The target is the regulatory protein RecX from Thermotogales, possibly a single domain of it: MRKRRQSKYELQSNRNNLDSFESHNEWEDEKGYQNSKQLNRSSKKRAKSDPLSVALRFIKFRARSQWEVENRLKKEGFSDEVINQTIEKLKESGFIDDEKFAYLYAYDSLVIHYKGPYRIRYELRQLHVDEYVIEDAIKKVLEEVDVQEIIEKLTKGLDEHKKREKLYRHGFGGDW

The starting design is a 79-residue minibinder: MTEQERLLAIIVEALRIFAKEDDEELIKMWLAQFLKKAAEKGKEEALRLLREAREEAEREGDKKLVKHIDKEIARVESQ

Predicted structure:
């Protein structure tokens, strides 16, 4: 049963952002419609908004990696220099924090969506989170969460062959 | 420039932007997040920054922004 609340932090709207997370996480990297809503034009008025406002509106629906925010600003047509300045302001304020993002992402992936470390790692790499940040996040979550309890819930009622197959599909890798 | 002075400049700049765009939700988000960060350095620092931001909003004549800042000052003072 999904939680109605977002992950552990209050930075963003909760529920629909969690569904966005999951949807975003489950996207194939080419999902084809990269959102290039070319934009039928109220977004042109917003493209003239300050880049900080554009980024915060993007972040308010759910936590974002730094790379996601950079891409959003690139799509609005801001220069790299403007994007970098905006990113620094957001990092100073704490609205961009890949360590916190990776931790929240990994926690929700494991606890809510039953995704194991291999799948979490893959998905965070697609969001361009640094490898050390990914590994630290996974380590922290595994220390906090009773993984065996999650595995029991995920595999309840399955014989050993089906259990192993399901664990593999969910990204838990070898024998857990 | 100190880290505190840089942080104040970022707050004030962002608040002006959001007020000009008339986006109250961004003002609330920014204030809440910034106060969480500032409070890590102490309640008095959070209040100092809010009062400076309030003065700037008053100078700009932004009555809505002043109202939001006053709410946050009251919240911090009650903690």
């Amino acid at each position: 049963m999904r939680k109605r609340r977002q992950s552990k932090y209050e930075l963003q709207s909760n529920r629909n952002n969690l569904d966005s997370f999951e949807s975003h996480n489950e996207w194939e990297d080419e999902k084809g419609y990269q959102n290039s809503k070319q934009l039928n034009r109220s977004s042109k008025k917003r493209a003239k908004s300050d880049p900080l406002s554009v980024a915060l509106r993007f972040i308010k629906f759910r936590a974002r990696s730094q790379w996601e925010v950079e891409n959003r600003l690139k799509k609005e047509g801001f220069s790299d220099e403007v994007i970098n300045q905006t990113i620094e302001k957001l990092k100073e304020s704490g609205f961009i924090d890949d360590e916190k993002f990776a931790y929240l992402y990994a926690y929700d992936s494991l606890v809510i969506h039953y995704k194991g470390p291999y799948r979490i790692r893959y998905e965070l790499r697609q969001l361009h989170v640094d490898e050390y940040v990914i590994e630290d996040a996974i380590k922290k979550v595994l220390e906090e969460v009773d993984v065996q309890e999650i595995i029991e819930k995920l595999t309840k009622g399955l014989d050993e062959h089906k259990k192993r197959e399901k664990l593999y599909r969910h990204g838990f890798g070898g024998d857990w | 420039m100190t880290e505190q002075e840089r942080l104040l400049a970022i707050i004030v700049e962002a608040l002006r932007i959001f007020a000009k765009e008339d986006d109250e939700e961004l003002i609330k988000m920014w204030l809440a997040q910034f106060l969480k960060k500032a409070a890590e350095k102490g309640k008095e620092e959070a209040l100092r920054l809010l009062r400076e931001a309030r003065e700037e909003a008053e100078r700009e004549g932004d009555k809505k922004l002043v109202k939001h800042i006053d709410k946050e000052i009251a919240r911090v003072e009650s903690q």

The site on RecX is mostly helical. Target L52, L56, L90 and F95 form a hydrophobic patch, with S49, D50, S53, R57 and K60 on one side and K89, E92, S93, G94 and K100 on the other. The binder meets it with its first two helices and the loop between them.

Every structure and outcome here is a model's prediction, and none has been checked by experiment. Each step is compared with the baseline, the best design up to that point.

## Step 1: L7P

Binder L7, in helix 1, only grazes target E92. With proline there, the design is predicted to bind about as well, and the baseline stays. P7 makes no stable target contact. Proline usually strains a helix, but this early, peripheral position seems to tolerate it.

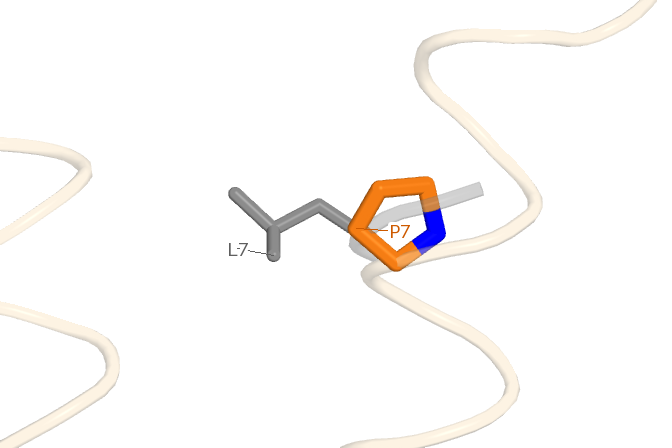
L7P, with the old side chain in gray and the new in orange; target residues, blue in close-ups, are too distant to appear. In every panel, a dashed line is a polar contact in that particular model; a bond that most other predictions lack is treated as absent in the text.

## Step 2: F18V and D23A

Binder F18, in helix 1, rests against target L52, S53 and L56, while loop residue D23 forms a salt bridge with target R57. The variant is predicted to bind far worse and is dropped. No reliable binding pose emerges. Shrinking the aromatic side chain, removing the charge, or both could be responsible.

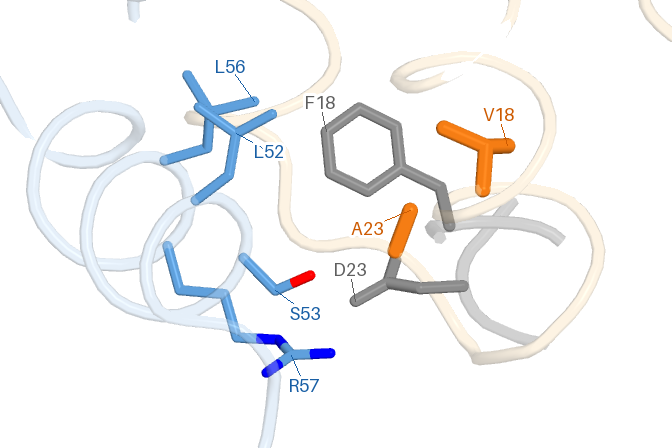
F18V and D23A laid onto the earlier pose, with target L52, S53, L56 and R57.

## Step 3: F34H

Binder F34, in helix 2, has no consistent contact with RecX. The histidine version is predicted to bind better and becomes the baseline. H34 both touches and hydrogen-bonds to target S93, while the pose shifts and binder K37 leaves that serine. A polar ring probably suits the serine hydroxyl better than a purely hydrophobic one.

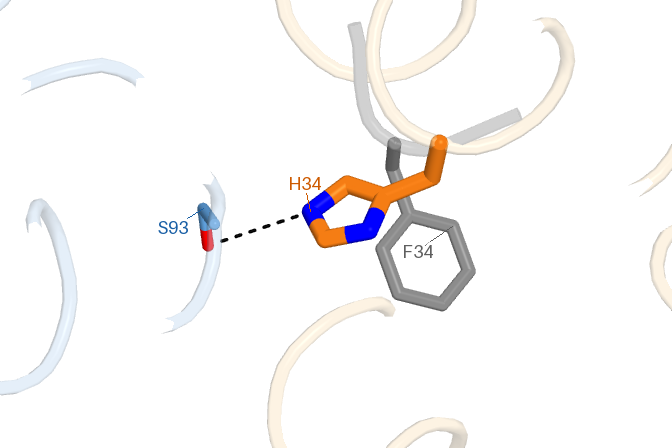
F34H beside target S93.

## Step 4: I11L and K28E

Neither binder I11 in helix 1 nor K28 in helix 2 steadily touches the target. The pair is predicted to bind better, and both substitutions are carried forward. The new residues make no steady contact either. Elsewhere, binder W30 gains target L90, K37 regains target S93, and M29 loses target F95. Direct contacts do not explain the gain, and neither substitution can be credited alone.

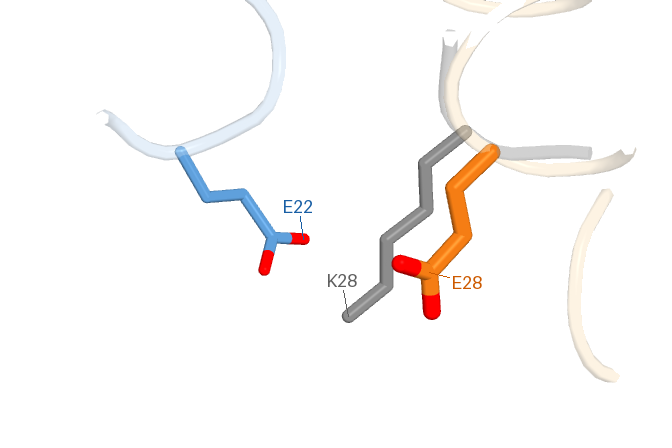
K28E, shown with target E22.

## Step 5: L26M and Q33L

In helix 2, binder L26 lies against target S53, L56 and R57, while Q33 touches target F95 and hydrogen-bonds to the S93 backbone. Predicted binding is far worse, so neither substitution is kept. In a shifted pose, M26 sits against target R57 and K60, and L33 has no stable partner. The loss of either the leucine's fit or the glutamine's hydrogen bond could contribute.

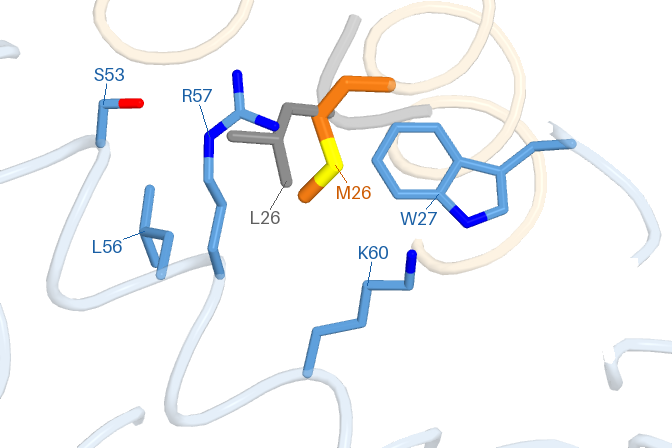
L26M with target W27, S53, L56, R57 and K60.

## Step 6: I10M and E21A

In helix 1, binder I10 touches target E92. Binder E21 hydrogen-bonds to target S53 and the D50 backbone, and pairs with target R57. This variant is predicted to bind worse and is set aside. The pose moves, with M10 reaching target K89 as well as E92, but A21 merely brushes target R46. Losing the glutamate's polar network is the likelier cause, though the pairing leaves that open.

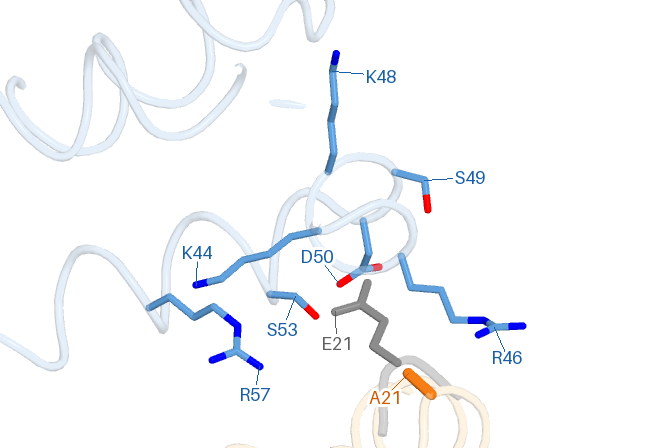
E21A with target K44, R46, K48, S49, D50, S53 and R57.

## Step 7: A14G

Binder A14, in helix 1, makes only glancing contact with target L52. With glycine, the design is predicted to bind better, making it the new baseline. G14 still hardly reaches L52, but the pose adjusts: binder I10 and E13 now lie against target K89, and I17 against target L52. Removing the methyl group may let the helix settle more closely, outweighing glycine's usual cost in a helix.

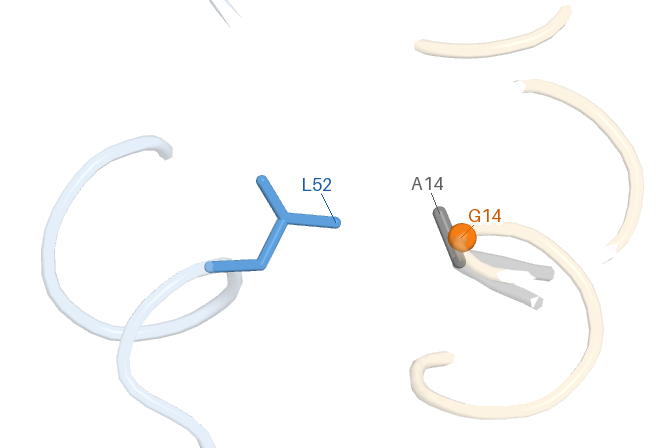
A14G near target L52.

## Step 8: W30V

Binder W30, in helix 2, contacts target L52, L56, L90, S93 and F95. The valine variant is predicted to bind far worse, so tryptophan stays. The model cannot place this binder with confidence. A small, branched side chain presumably cannot span the hydrophobic patch as the indole ring does.

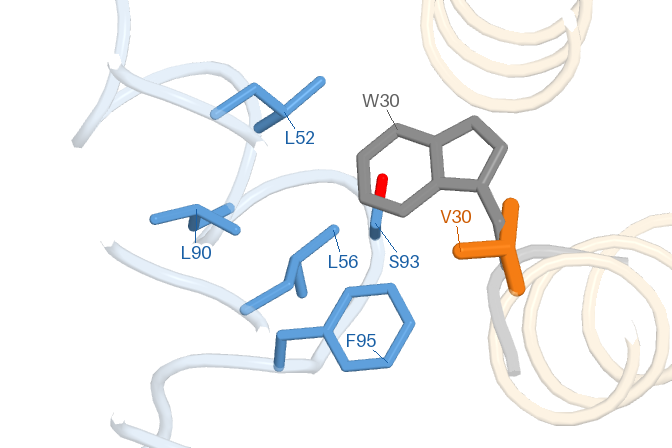
W30V with target L52, L56, L90, S93 and F95.

## Step 9: E21R and Q33Y

Binder E21 touches target S49 and bonds with D50, S53 and R57, while binder Q33 holds the target's S93 backbone and F95. Together the substitutions are predicted to bind worse, and the baseline stands. The pose shifts, and R21 trades the old network for a salt bridge with target D50. Y33 leans on target G94 and F95 without the hydrogen bond. Either loss of polar contacts could account for the result.

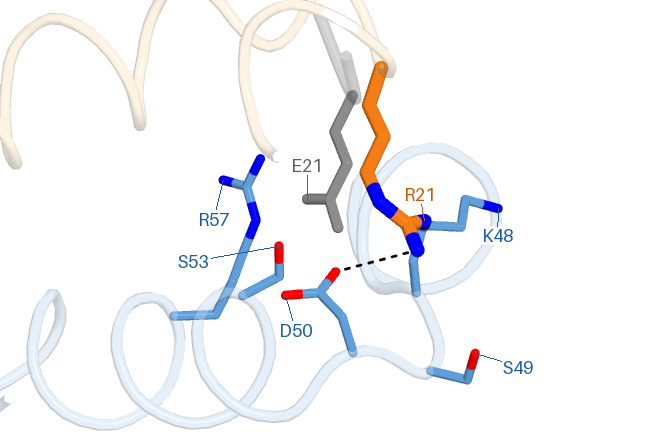
E21R with target K48, S49, D50, S53 and R57.

## Step 10: Q33N

Here binder Q33, with its hydrogen bond to the target S93 backbone and its contact with F95, changes alone. Predicted binding is essentially unchanged, and glutamine is retained. In a shifted pose, N33 keeps both interactions and also bonds to the target G94 backbone. The shorter amide appears to do the same job, with no net benefit from the added bond.

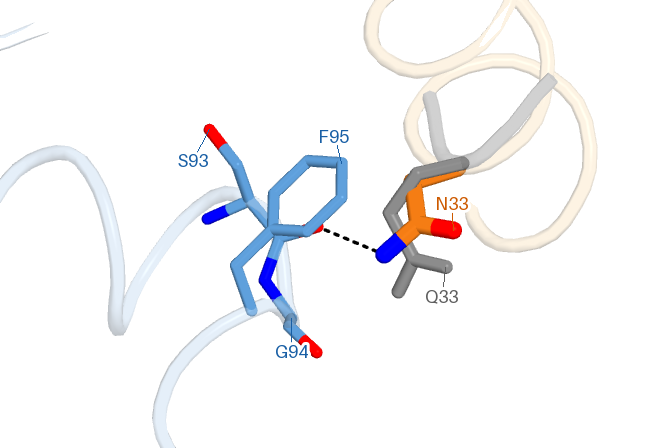
Q33N beside target S93, G94 and F95.

## Step 11: E13Q and H34N

Binder E13, in helix 1, lies along target K89 and forms a salt bridge with it, while H34 touches and hydrogen-bonds to target S93. The design is predicted to bind worse and is not kept. Q13 and N34 hydrogen-bond to those same partners, but their packing and the salt bridge are gone. Binder W30 also loses target L56 and L90. Hydrogen bonds alone seem insufficient at one or both positions.

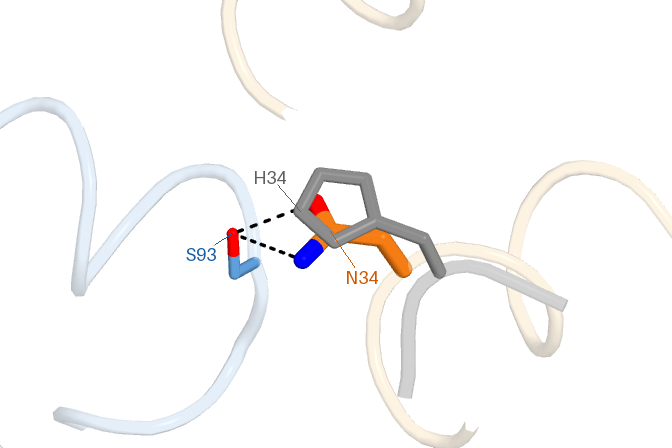
H34N beside target S93.

## Step 12: H34Y

Binder H34, the ring that rests on and bonds to target S93, becomes tyrosine. The result is predicted to bind worse, so histidine remains. Y34 touches S93 without a hydrogen bond, and binder W30 loses target L90. Of the residues seen here, only histidine supplies both packing and a hydrogen bond, which may explain its advantage.

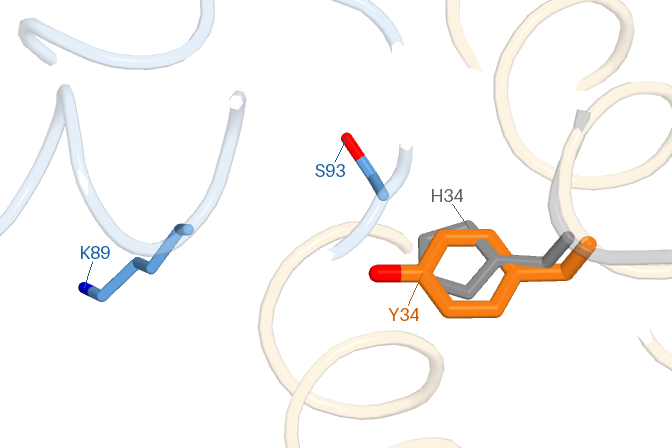
H34Y with target K89 and S93.

## Step 13: Q33W

Tryptophan replaces binder Q33, the amide that meets target F95 and the S93 backbone. Binding is predicted to be worse, and the substitution is dropped. W33 keeps the backbone bond and touches target L18, G94 and F95. However, the pose shifts, and target S93 loses its contact with binder W30 and its hydrogen bond to H34. The bulky ring probably makes its contacts at its neighbours' expense.

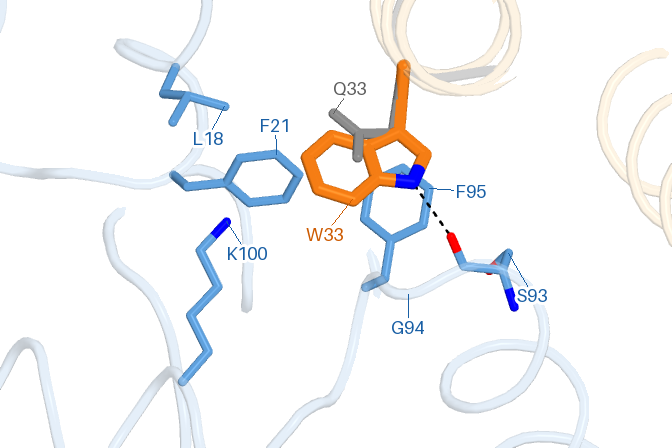
Q33W with target L18, F21, S93, G94, F95 and K100.

## Step 14: W30R

Arginine replaces binder W30, which covers target L52, L56, L90, S93 and F95. This design is predicted to bind far worse and is discarded. As with valine, no dependable pose is found. Length alone apparently cannot replace a broad aromatic surface, and a charge is poorly suited to this hydrophobic patch.

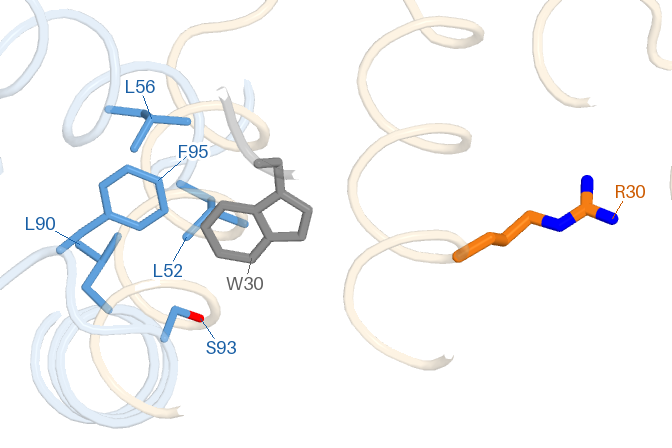
W30R laid onto the earlier pose, with target L52, L56, L90, S93 and F95.

## Step 15: I17V

Binder I17, in helix 1, sits against target D50 and L52. The valine version is predicted to bind about equally well, leaving the baseline in place. V17 keeps D50 but no longer reaches L52, suggesting that this particular contact contributes little.

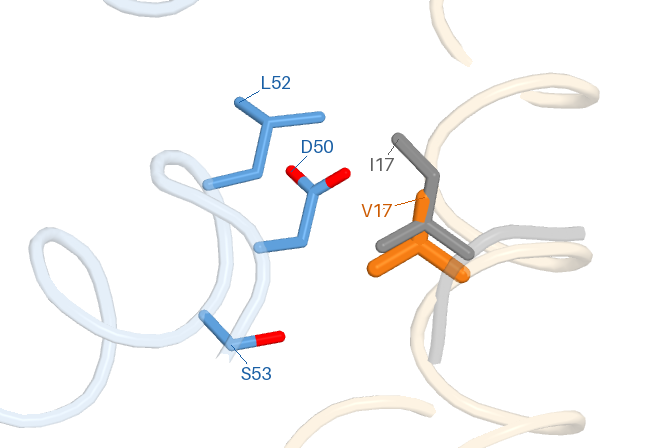
I17V with target D50, L52 and S53.

## What RecX wants from a binder

The best design of the series carries I11L, A14G, K28E and F34H, and is predicted to bind far better than the start, with a confidently modelled interface: MTEQERLLAILVEGLRIFAKEDDEELIEMWLAQHLKKAAEKGKEEALRLLREAREEAEREGDKKLVKHIDKEIARVESQ

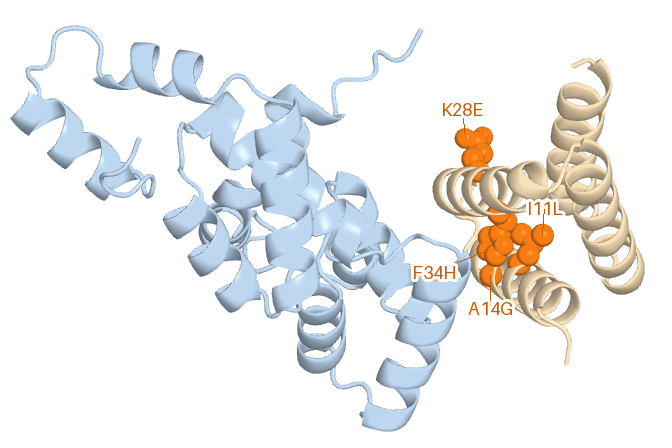
The final complex, with the target in pale blue, the binder in pale orange and side chains that differ from the start as orange spheres.

The predictions favor tryptophan at binder position 30, covering the target's hydrophobic patch. Beside it they favor keeping the hydrophobic binder residues F18 and L26, although each was changed only as part of a pair.

Around target S93, they favor histidine at binder position 34 and an amide, glutamine or asparagine, at 33. The best design also keeps acids facing the target's basic residues: binder E21 and D23 toward R57, and binder E13 toward K89. That evidence again comes from paired substitutions. Glycine is preferred to alanine at binder position 14, and L11 with E28 helps for reasons the contacts leave unclear. Positions 7 and 17 tolerate the substitutions tried.

The predictions argue against a small or charged residue at 30, a bulky aromatic at 33, a residue at 34 that cannot both touch and hydrogen-bond to target S93, and probably against removing the acids at the edge of the interface.